Side-chain swaps in a minibinder against a MarR family regulator

The target is a DNA-binding transcriptional regulator of the MarR family from Actinomycetes.

Target sequence: MLDDRPFHAMRLVLREHGIRWQRALPDLTKPQYAVLAALAEATELEQNLLVEAAASTKATLADLLARLEAQGVVERRTEPRDRRRRFVSLTDKGREIYAAARPRADAVSETFLRELEPDDRRELTRLLSLMVDSRGR

Starting binder sequence: MPYYETLNEFYDRYRRLRREYTGEEFERAREELFENLREYLRERQDPETAEFLFRIFKRAFRRAEQ

Predicted complex (target, then binder):
């Protein structure tokens, strides 16, 4: 019998996380927030570097960025020497949205993480990362 | 050790390494680049956040070239 209990538990955690996220940040999806957070740490980033931050595919990321651009949250430019290379940056509006969202996103995360000792939080992240990295082997 | 100003510069270097090197030579150059990336992130974030971001960008570099 396949032991699927960890994945069921993860699904329950993510479902509850999503409910609290929707209450705290109804206008910003989790992948959109992740993109804003990554861009806030940089002046601009090449678009391909955002795929892992958004936990997404290239196609899904492109759709997400197009929506953010239409809303004036991000802007994109193409590298003059290589049109396949696109760069993304936050607008002033995007920076304001991220700054307002960050404490609310942190509060949602803390609701779940405060039940864990600091060593357990680190171990959880390590174990999940191990599972993700093993797929690239 | 090369100094890098932005994450885009690490990505540009990674692409050059993949084009210029193969085998053991590539693996050594890649490991050096990733150590520099880890140090870059540690200068900007606490150790746990830096390591988490390092894993994200390392995967992003590898996936973007697939």
């Amino acid at each position: 019998m396949l032991d699927d209990r960890p994945f069921h538990a993860m699904r329950l955690v993510l479902r509850e996380h999503g409910i609290r996220w929707q209450r705290a940040l109804p206008d910003l999806t989790k992948p959109q927030y992740a993109v804003l957070a990554a861009l806030a740490e940089a002046t601009e980033l090449e678009q391909n570097l955002l795929v892992e931050a958004a936990a997404s595919t290239k196609a899904t990321l492109a759709d997400l960025l197009a929506r953010l651009e239409a809303q004036g949250v991000v802007e994109r430019r193409t590298e003059p020497r290589d049109r396949r290379r696109r760069f993304v940056s936050l607008t002033d509006k995007g920076r304001e949205i991220y700054a307002a969202a960050r404490p609310r996103a942190d509060a949602v995360s803390e609701t779940f993480l405060r039940e864990l000792e600091p060593d357990d939080r680190r171990e959880l992240t390590r174990l999940l990362s191990l599972m993700v990295d093993s797929r690239g082997r | 050790m090369p100094y890098y100003e932005t994450l885009n510069e690490f990505y540009d270097r990674y692409r050059r390494l993949r084009r210029e090197y193969t085998g053991e030579e590539f693996e050594r150059a890649r490991e050096e680049l990733f150590e520099n990336l880890r140090e870059y992130l540690r200068e900007r974030q606490d150790p746990e956040t830096a390591e988490f971001l390092f894993r994200i960008f390392k995967r992003a570099f590898r996936r973007a070239e697939q």

All structures and binding effects described here are computed predictions rather than measurements.

The first mutant changes binder arginine 55 to asparagine. In the starting design, the initial template, this third-helix arginine rests against target Ser129 and forms a salt bridge with target Asp133. Predicted binding is about the same. Asn55 only grazes Ser129, which suggests that the bridge is dispensable. The template is unchanged.

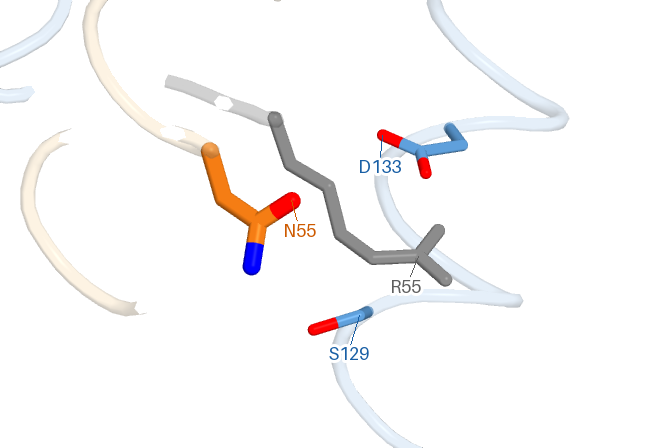
Arginine 55 to asparagine, with the old side chain in gray, the new one in orange and target Ser129 and Asp133 in blue. Only one of the repeated predictions is pictured each time, with dashes for its possible hydrogen bonds; only those that persist from model to model count as bonds in the text.

The next mutant combines leucine 7 to valine, glutamine 45 to methionine and threonine 49 to lysine. In the binder, first-helix Leu7 touches target Leu45, loop residue Gln45 hydrogen-bonds to target Glu41, and third-helix Thr49 has no lasting partner. The combination is predicted to stabilize the complex and becomes the template. Val7 still touches Leu45, Met45 scarcely reaches Glu41, and Lys49 forms a salt bridge with Glu41, though near target Arg102. The new charge pair may explain the gain, but no swap is isolated.

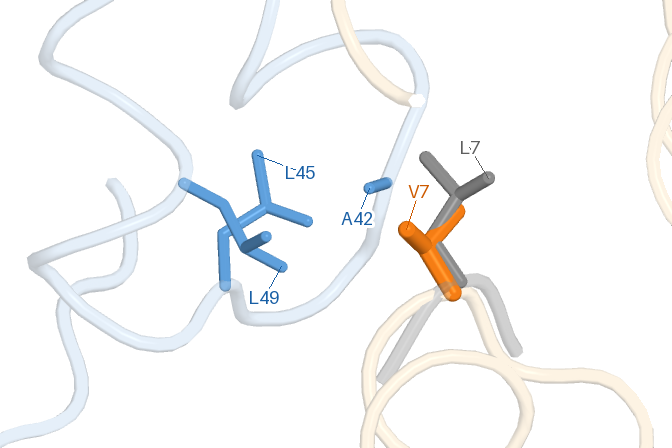
Leucine 7 to valine, beside target Ala42, Leu45 and Leu49.

Tyrosine 11 to valine removes a first-helix ring that lies against target Glu46 and Leu49. The swap is computed to be neutral and is not kept. Val11 reaches only Leu49, but new contacts from the binder's third helix to target Ala37, Ala38 and Ala42 may compensate.

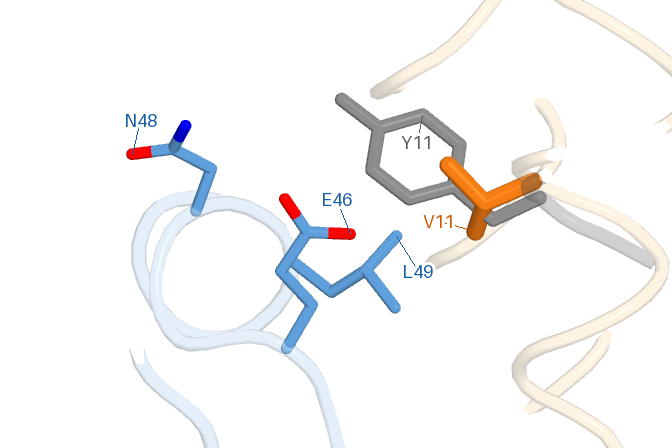
Tyrosine 11 to valine, with target Glu46, Asn48 and Leu49.

Tyrosine 11 to leucine comes with arginine 15 to aspartate and glutamine 66 to leucine. Binder Tyr11 touches target Glu46 and Leu49, Arg15, a turn along the helix, pairs with Glu46, and the terminal Gln66 is free of the target. The modelled interaction gets weaker. Leu11 keeps both neighbors, while neither Asp15 nor Leu66 holds a contact. Trading a salt bridge for an acid near Glu46 is a plausible cause, although the swaps cannot be separated.

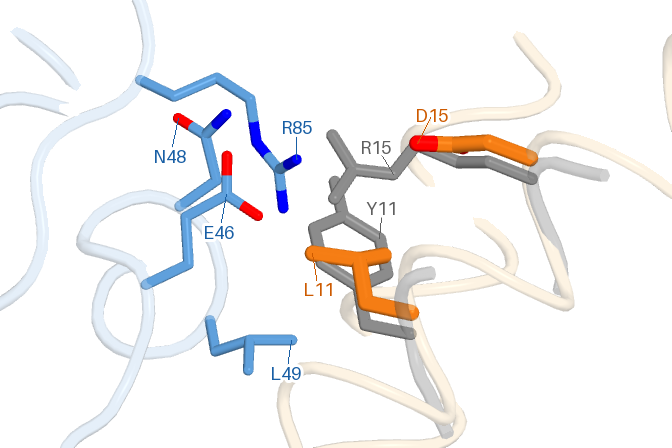
Tyrosine 11 to leucine and arginine 15 to aspartate, with target Glu46, Leu49 and Arg85.

Asparagine 8 to arginine alters a first-helix residue that hydrogen-bonds to the backbone of target Glu44 and Glu46 and sits against target Leu45 and Phe87. This mutant is less likely to bind, by the model. Arg8 pairs with target Glu44 and Glu79 but approaches target Arg77, the binder shifts, and its Arg15 loses the bridge to Glu46. The new salt bridges apparently cannot replace the close fit of a short amide to the backbone.

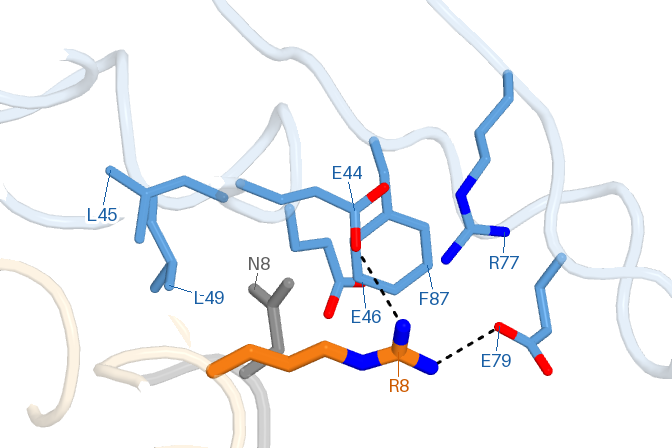
Asparagine 8 to arginine, among target Glu44, Glu46, Arg77, Glu79 and Phe87.

In the binder's third helix, phenylalanine 61 to methionine replaces a ring that leans on target Leu49. The swap is computed to be favorable and enters the template. Met61 keeps that contact, while binder Tyr11 reaches target Asn48 and binder Arg63 hydrogen-bonds to the backbone of target Ser56. Although binder Arg59 loses its bridge to target Glu52, the flexible methionine may let the surrounding side chains settle better.

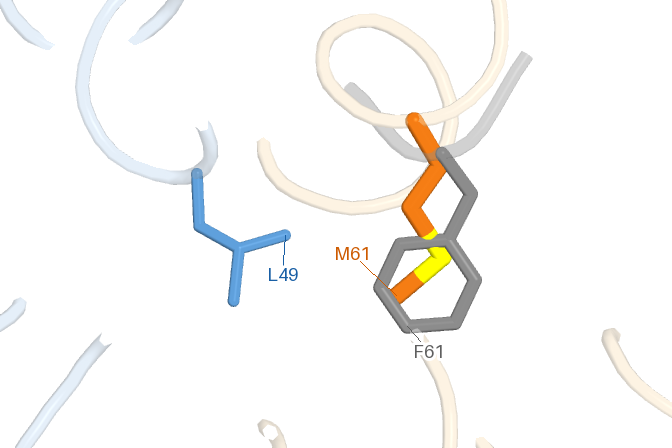
Phenylalanine 61 to methionine, next to target Leu49.

Arginine 55 to glycine deletes the side chain that meets target Ser129 and Asp133. The modelled interaction holds steady, and the template stands. Gly55 has no regular partner, but binder Lys58 takes over Asp133 and binder Arg59 pairs with target Glu52 again, which probably offsets the loss.

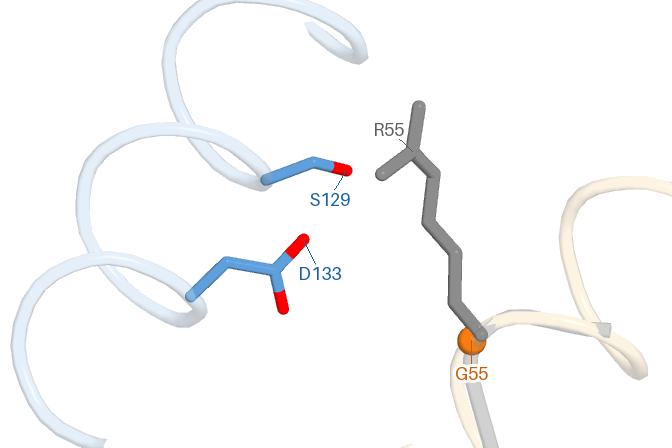
Arginine 55 to glycine, with target Ser129 and Asp133.

Lysine 49 to methionine removes a binder charge that pairs with target Glu41 and lies near target Arg102. The mutant is expected to bind about as well, and is not adopted. Met49 still lies against Glu41, and binder Asp46 now pairs with Arg102. An attraction and a repulsion disappear together, so the lysine's charge may bring little net benefit.

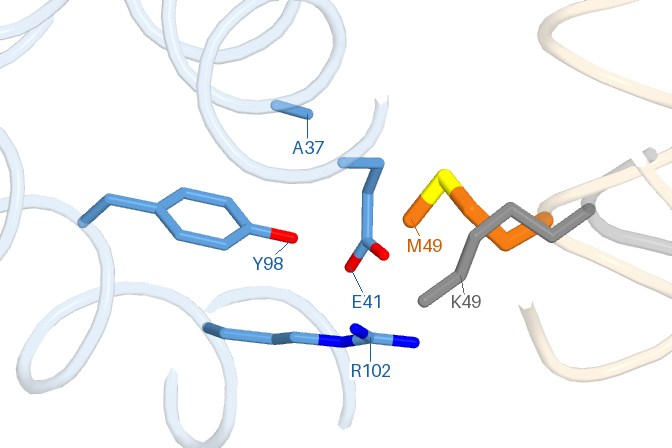
Lysine 49 to methionine, with target Ala37, Glu41, Tyr98 and Arg102.

Another mutant joins tyrosine 11 to methionine, methionine 45 to tyrosine and alanine 64 to arginine. Binder Tyr11 spans target Glu46, Asn48 and Leu49, binder Met45 touches target Glu41, and binder Ala64 has no consistent contact. The set is predicted to destabilize the complex greatly. Met11 retains only Leu49, Tyr45 stays on Glu41, Arg64 finds no partner, and binder Arg63 loses its backbone hydrogen bond. Valine at position 11 gives similarly reduced contact without a penalty, so the contacts do not readily explain so large a loss.

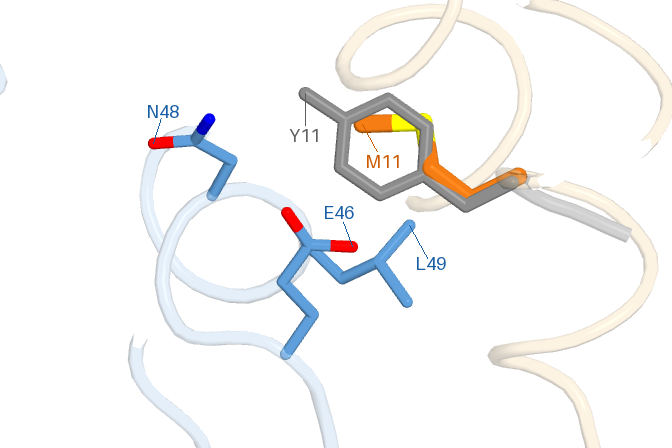
Tyrosine 11 to methionine, facing target Glu46, Asn48 and Leu49.

Valine 7 to isoleucine, methionine 45 to glutamine and arginine 55 to glycine are then made together. On the target, the valine touches Leu45, the methionine Glu41, and the arginine Ser129 and Asp133. Computed binding hardly moves, and none of the swaps is retained. Ile7 stays on Leu45, Gln45 hydrogen-bonds to Glu41, and binder Lys58 again picks up Asp133. Equivalent contacts seem to stand in for the old ones.

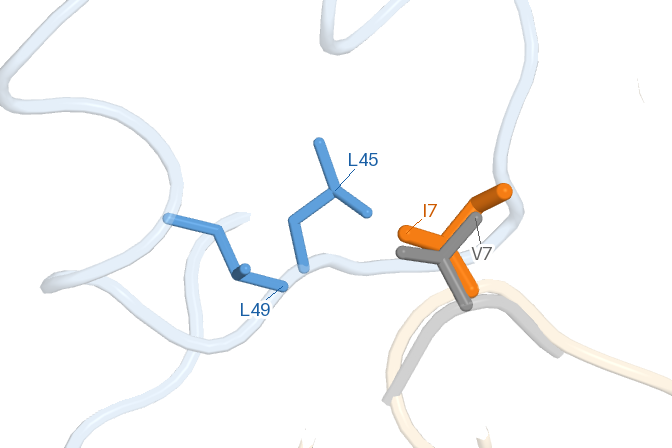
Valine 7 to isoleucine, near target Leu45 and Leu49.

Lysine 49 to arginine conserves the binder's positive charge beside target Glu41 and Arg102. The model finds this mutant about equally likely to bind, so lysine stays. Arg49 keeps the salt bridge and now also presses against Arg102, presumably leaving a similar balance of attraction and repulsion.

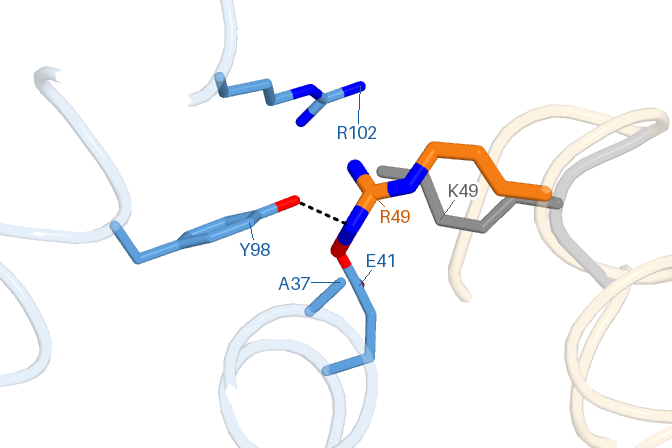
Lysine 49 to arginine, with target Ala37, Glu41, Tyr98 and Arg102.

Lysine 49 to alanine, phenylalanine 57 to tyrosine and arginine 59 to threonine all fall in the third helix. The lysine pairs with target Glu41, the phenylalanine covers target Leu45 and Leu49, and the arginine touches target Glu52 and Val132 while bridging to Asp133. This mutant is expected to be a weaker binder. Ala49 loses contact, Tyr57 keeps only Leu49, Thr59 keeps only Glu52, and binder Arg63 lets go of target Val51 and Ser56. Thinner contact along the helix is the likely cause, with no single swap identifiably responsible.

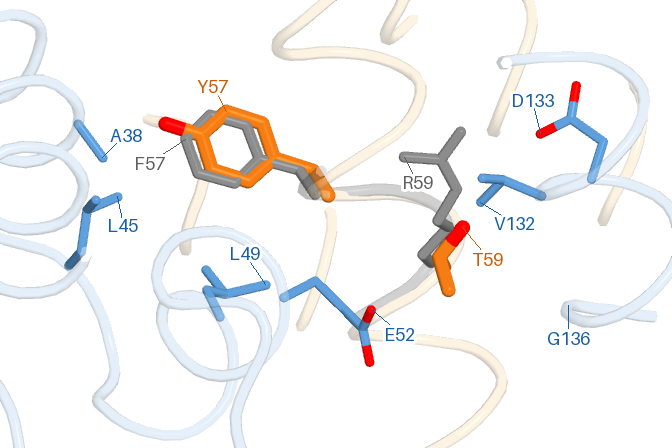
Arginine 59 to threonine and phenylalanine 57 to tyrosine, with target Leu45, Leu49, Glu52, Val132 and Asp133.

Leucine 53 to tyrosine enlarges a third-helix side chain that sits against target Ala38 and Glu41. The modelled interaction gets stronger, and the mutant becomes the template. Tyr53 has the same partners, and binder Arg59 regains its bridge to target Glu52. The broad ring may better fill the space beside the small alanine.

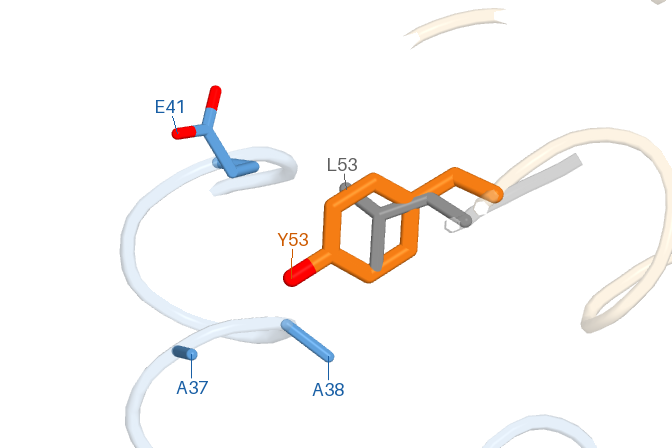
Leucine 53 to tyrosine, against target Ala37, Ala38 and Glu41.

Asparagine 8 to glutamate is combined with arginine 15 to asparagine and arginine 63 to serine. Binder Asn8 holds the target backbone at Glu44 and Glu46, while the two arginines pair with target Glu46 and Glu52, respectively. The result is computed to be strongly unfavorable. Glu8 keeps the backbone bond to Glu46 and pairs with target Arg85, but brings its charge close to that of Glu46. Both arginine bridges vanish, as does the contact of binder Met61 with target Leu49. Collectively, the swaps probably make the binder too negative for this acidic surface.

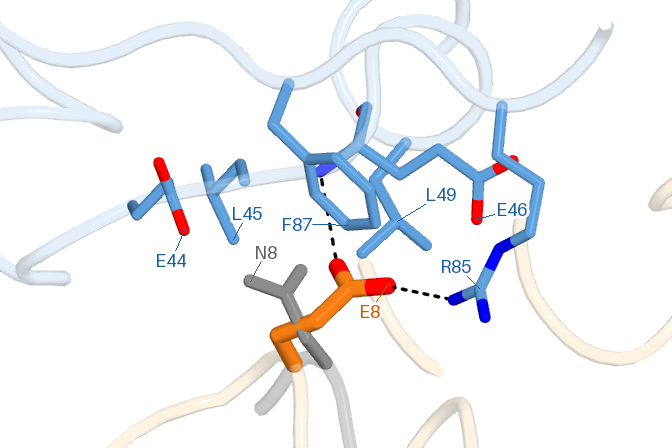
Asparagine 8 to glutamate, among target Glu44, Glu46, Arg85 and Phe87.

Alanine 64 to serine adds a hydroxyl near the end of the third helix, where the alanine now touches target Asn48. Predicted stability is essentially unchanged, and alanine remains. Ser64 makes no persistent contact, suggesting that this edge of the interface contributes little.

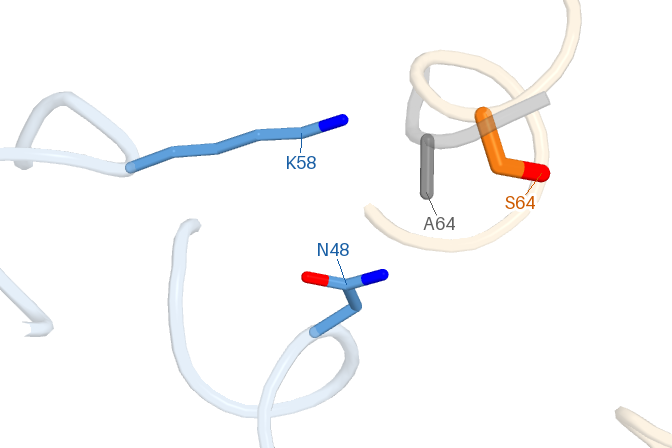
Alanine 64 to serine, with target Asn48 and Lys58.

Tyrosine 53 to glutamine exchanges the ring on target Ala38 and Glu41 for a flexible amide. The swap is predicted to destabilize the complex. Gln53 merely brushes target Ala37, Ala38 and Glu41. Together with the leucine result, this suggests that the site rewards bulk and nonpolar surface.

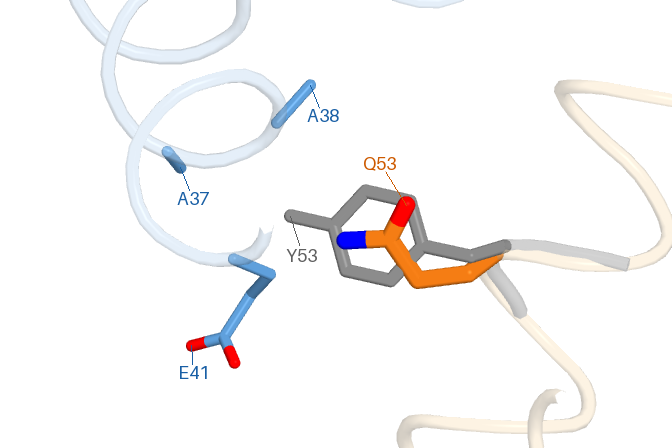
Tyrosine 53 to glutamine, beside target Ala37, Ala38 and Glu41.

Arginine 55 to histidine shortens the binder side chain on target Ser129 and Asp133. The effect is computed to be neutral, so the template keeps arginine. His55 hydrogen-bonds to Asp133, though the tolerance of asparagine and glycine implies that little depends on this contact.

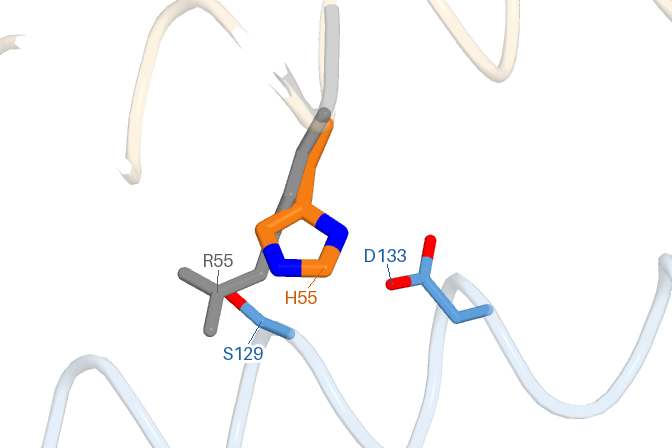
Arginine 55 to histidine, with target Ser129 and Asp133.

Tyrosine 11 to phenylalanine takes the hydroxyl off the ring that spans target Glu46, Asn48 and Leu49. Expected binding is similar, and the swap is not carried forward. Phe11 preserves all these contacts, so the hydroxyl appears unnecessary.

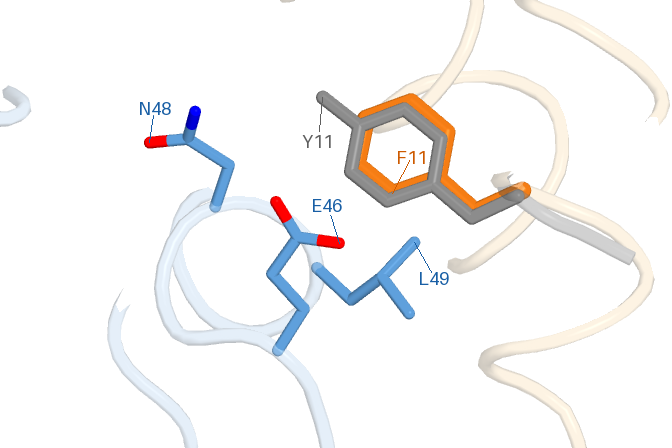
Tyrosine 11 to phenylalanine, with target Glu46, Asn48 and Leu49.

The best design overall carries leucine 7 to valine, glutamine 45 to methionine, threonine 49 to lysine, leucine 53 to tyrosine and phenylalanine 61 to methionine. It is expected to be a far stronger binder than the starting design, and its interface is modelled with confidence.

Final binder sequence: MPYYETVNEFYDRYRRLRREYTGEEFERAREELFENLREYLRERMDPEKAEFYFRIFKRAMRRAEQ

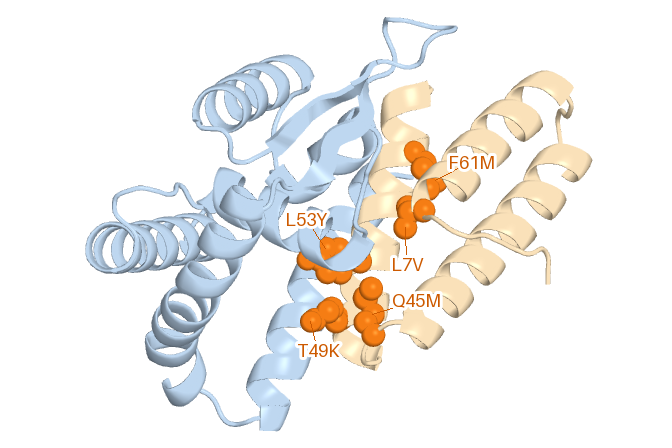
The final complex, with the target in pale blue, the binder in pale orange and the side chains that differ from the start as orange spheres.

The predictions favor a binder whose first and third helices cover the target's Ala38, Leu45 and Leu49 with largely nonpolar side chains. The clearest preferences are tyrosine at binder position 53, over leucine or glutamine, and methionine at 61, over phenylalanine. A branched aliphatic residue at 7 and phenylalanine at 57 complete the cover of Leu45, while position 11 accepts tyrosine, phenylalanine or valine.

Around this patch, the predictions favor asparagine at binder position 8 to hold the target backbone. They also favor arginines at 15, 59 and 63 facing target Glu46 and Glu52, although that evidence comes only from combined swaps. Binder position 49 accepts lysine, arginine or methionine, all long enough to reach target Glu41, and positions 55 and 64 tolerate each single swap tried. The changes to avoid, by the model, are a long charged residue at 8, a slim polar one at 53, and combinations that strip positive charge from opposite the target's glutamates.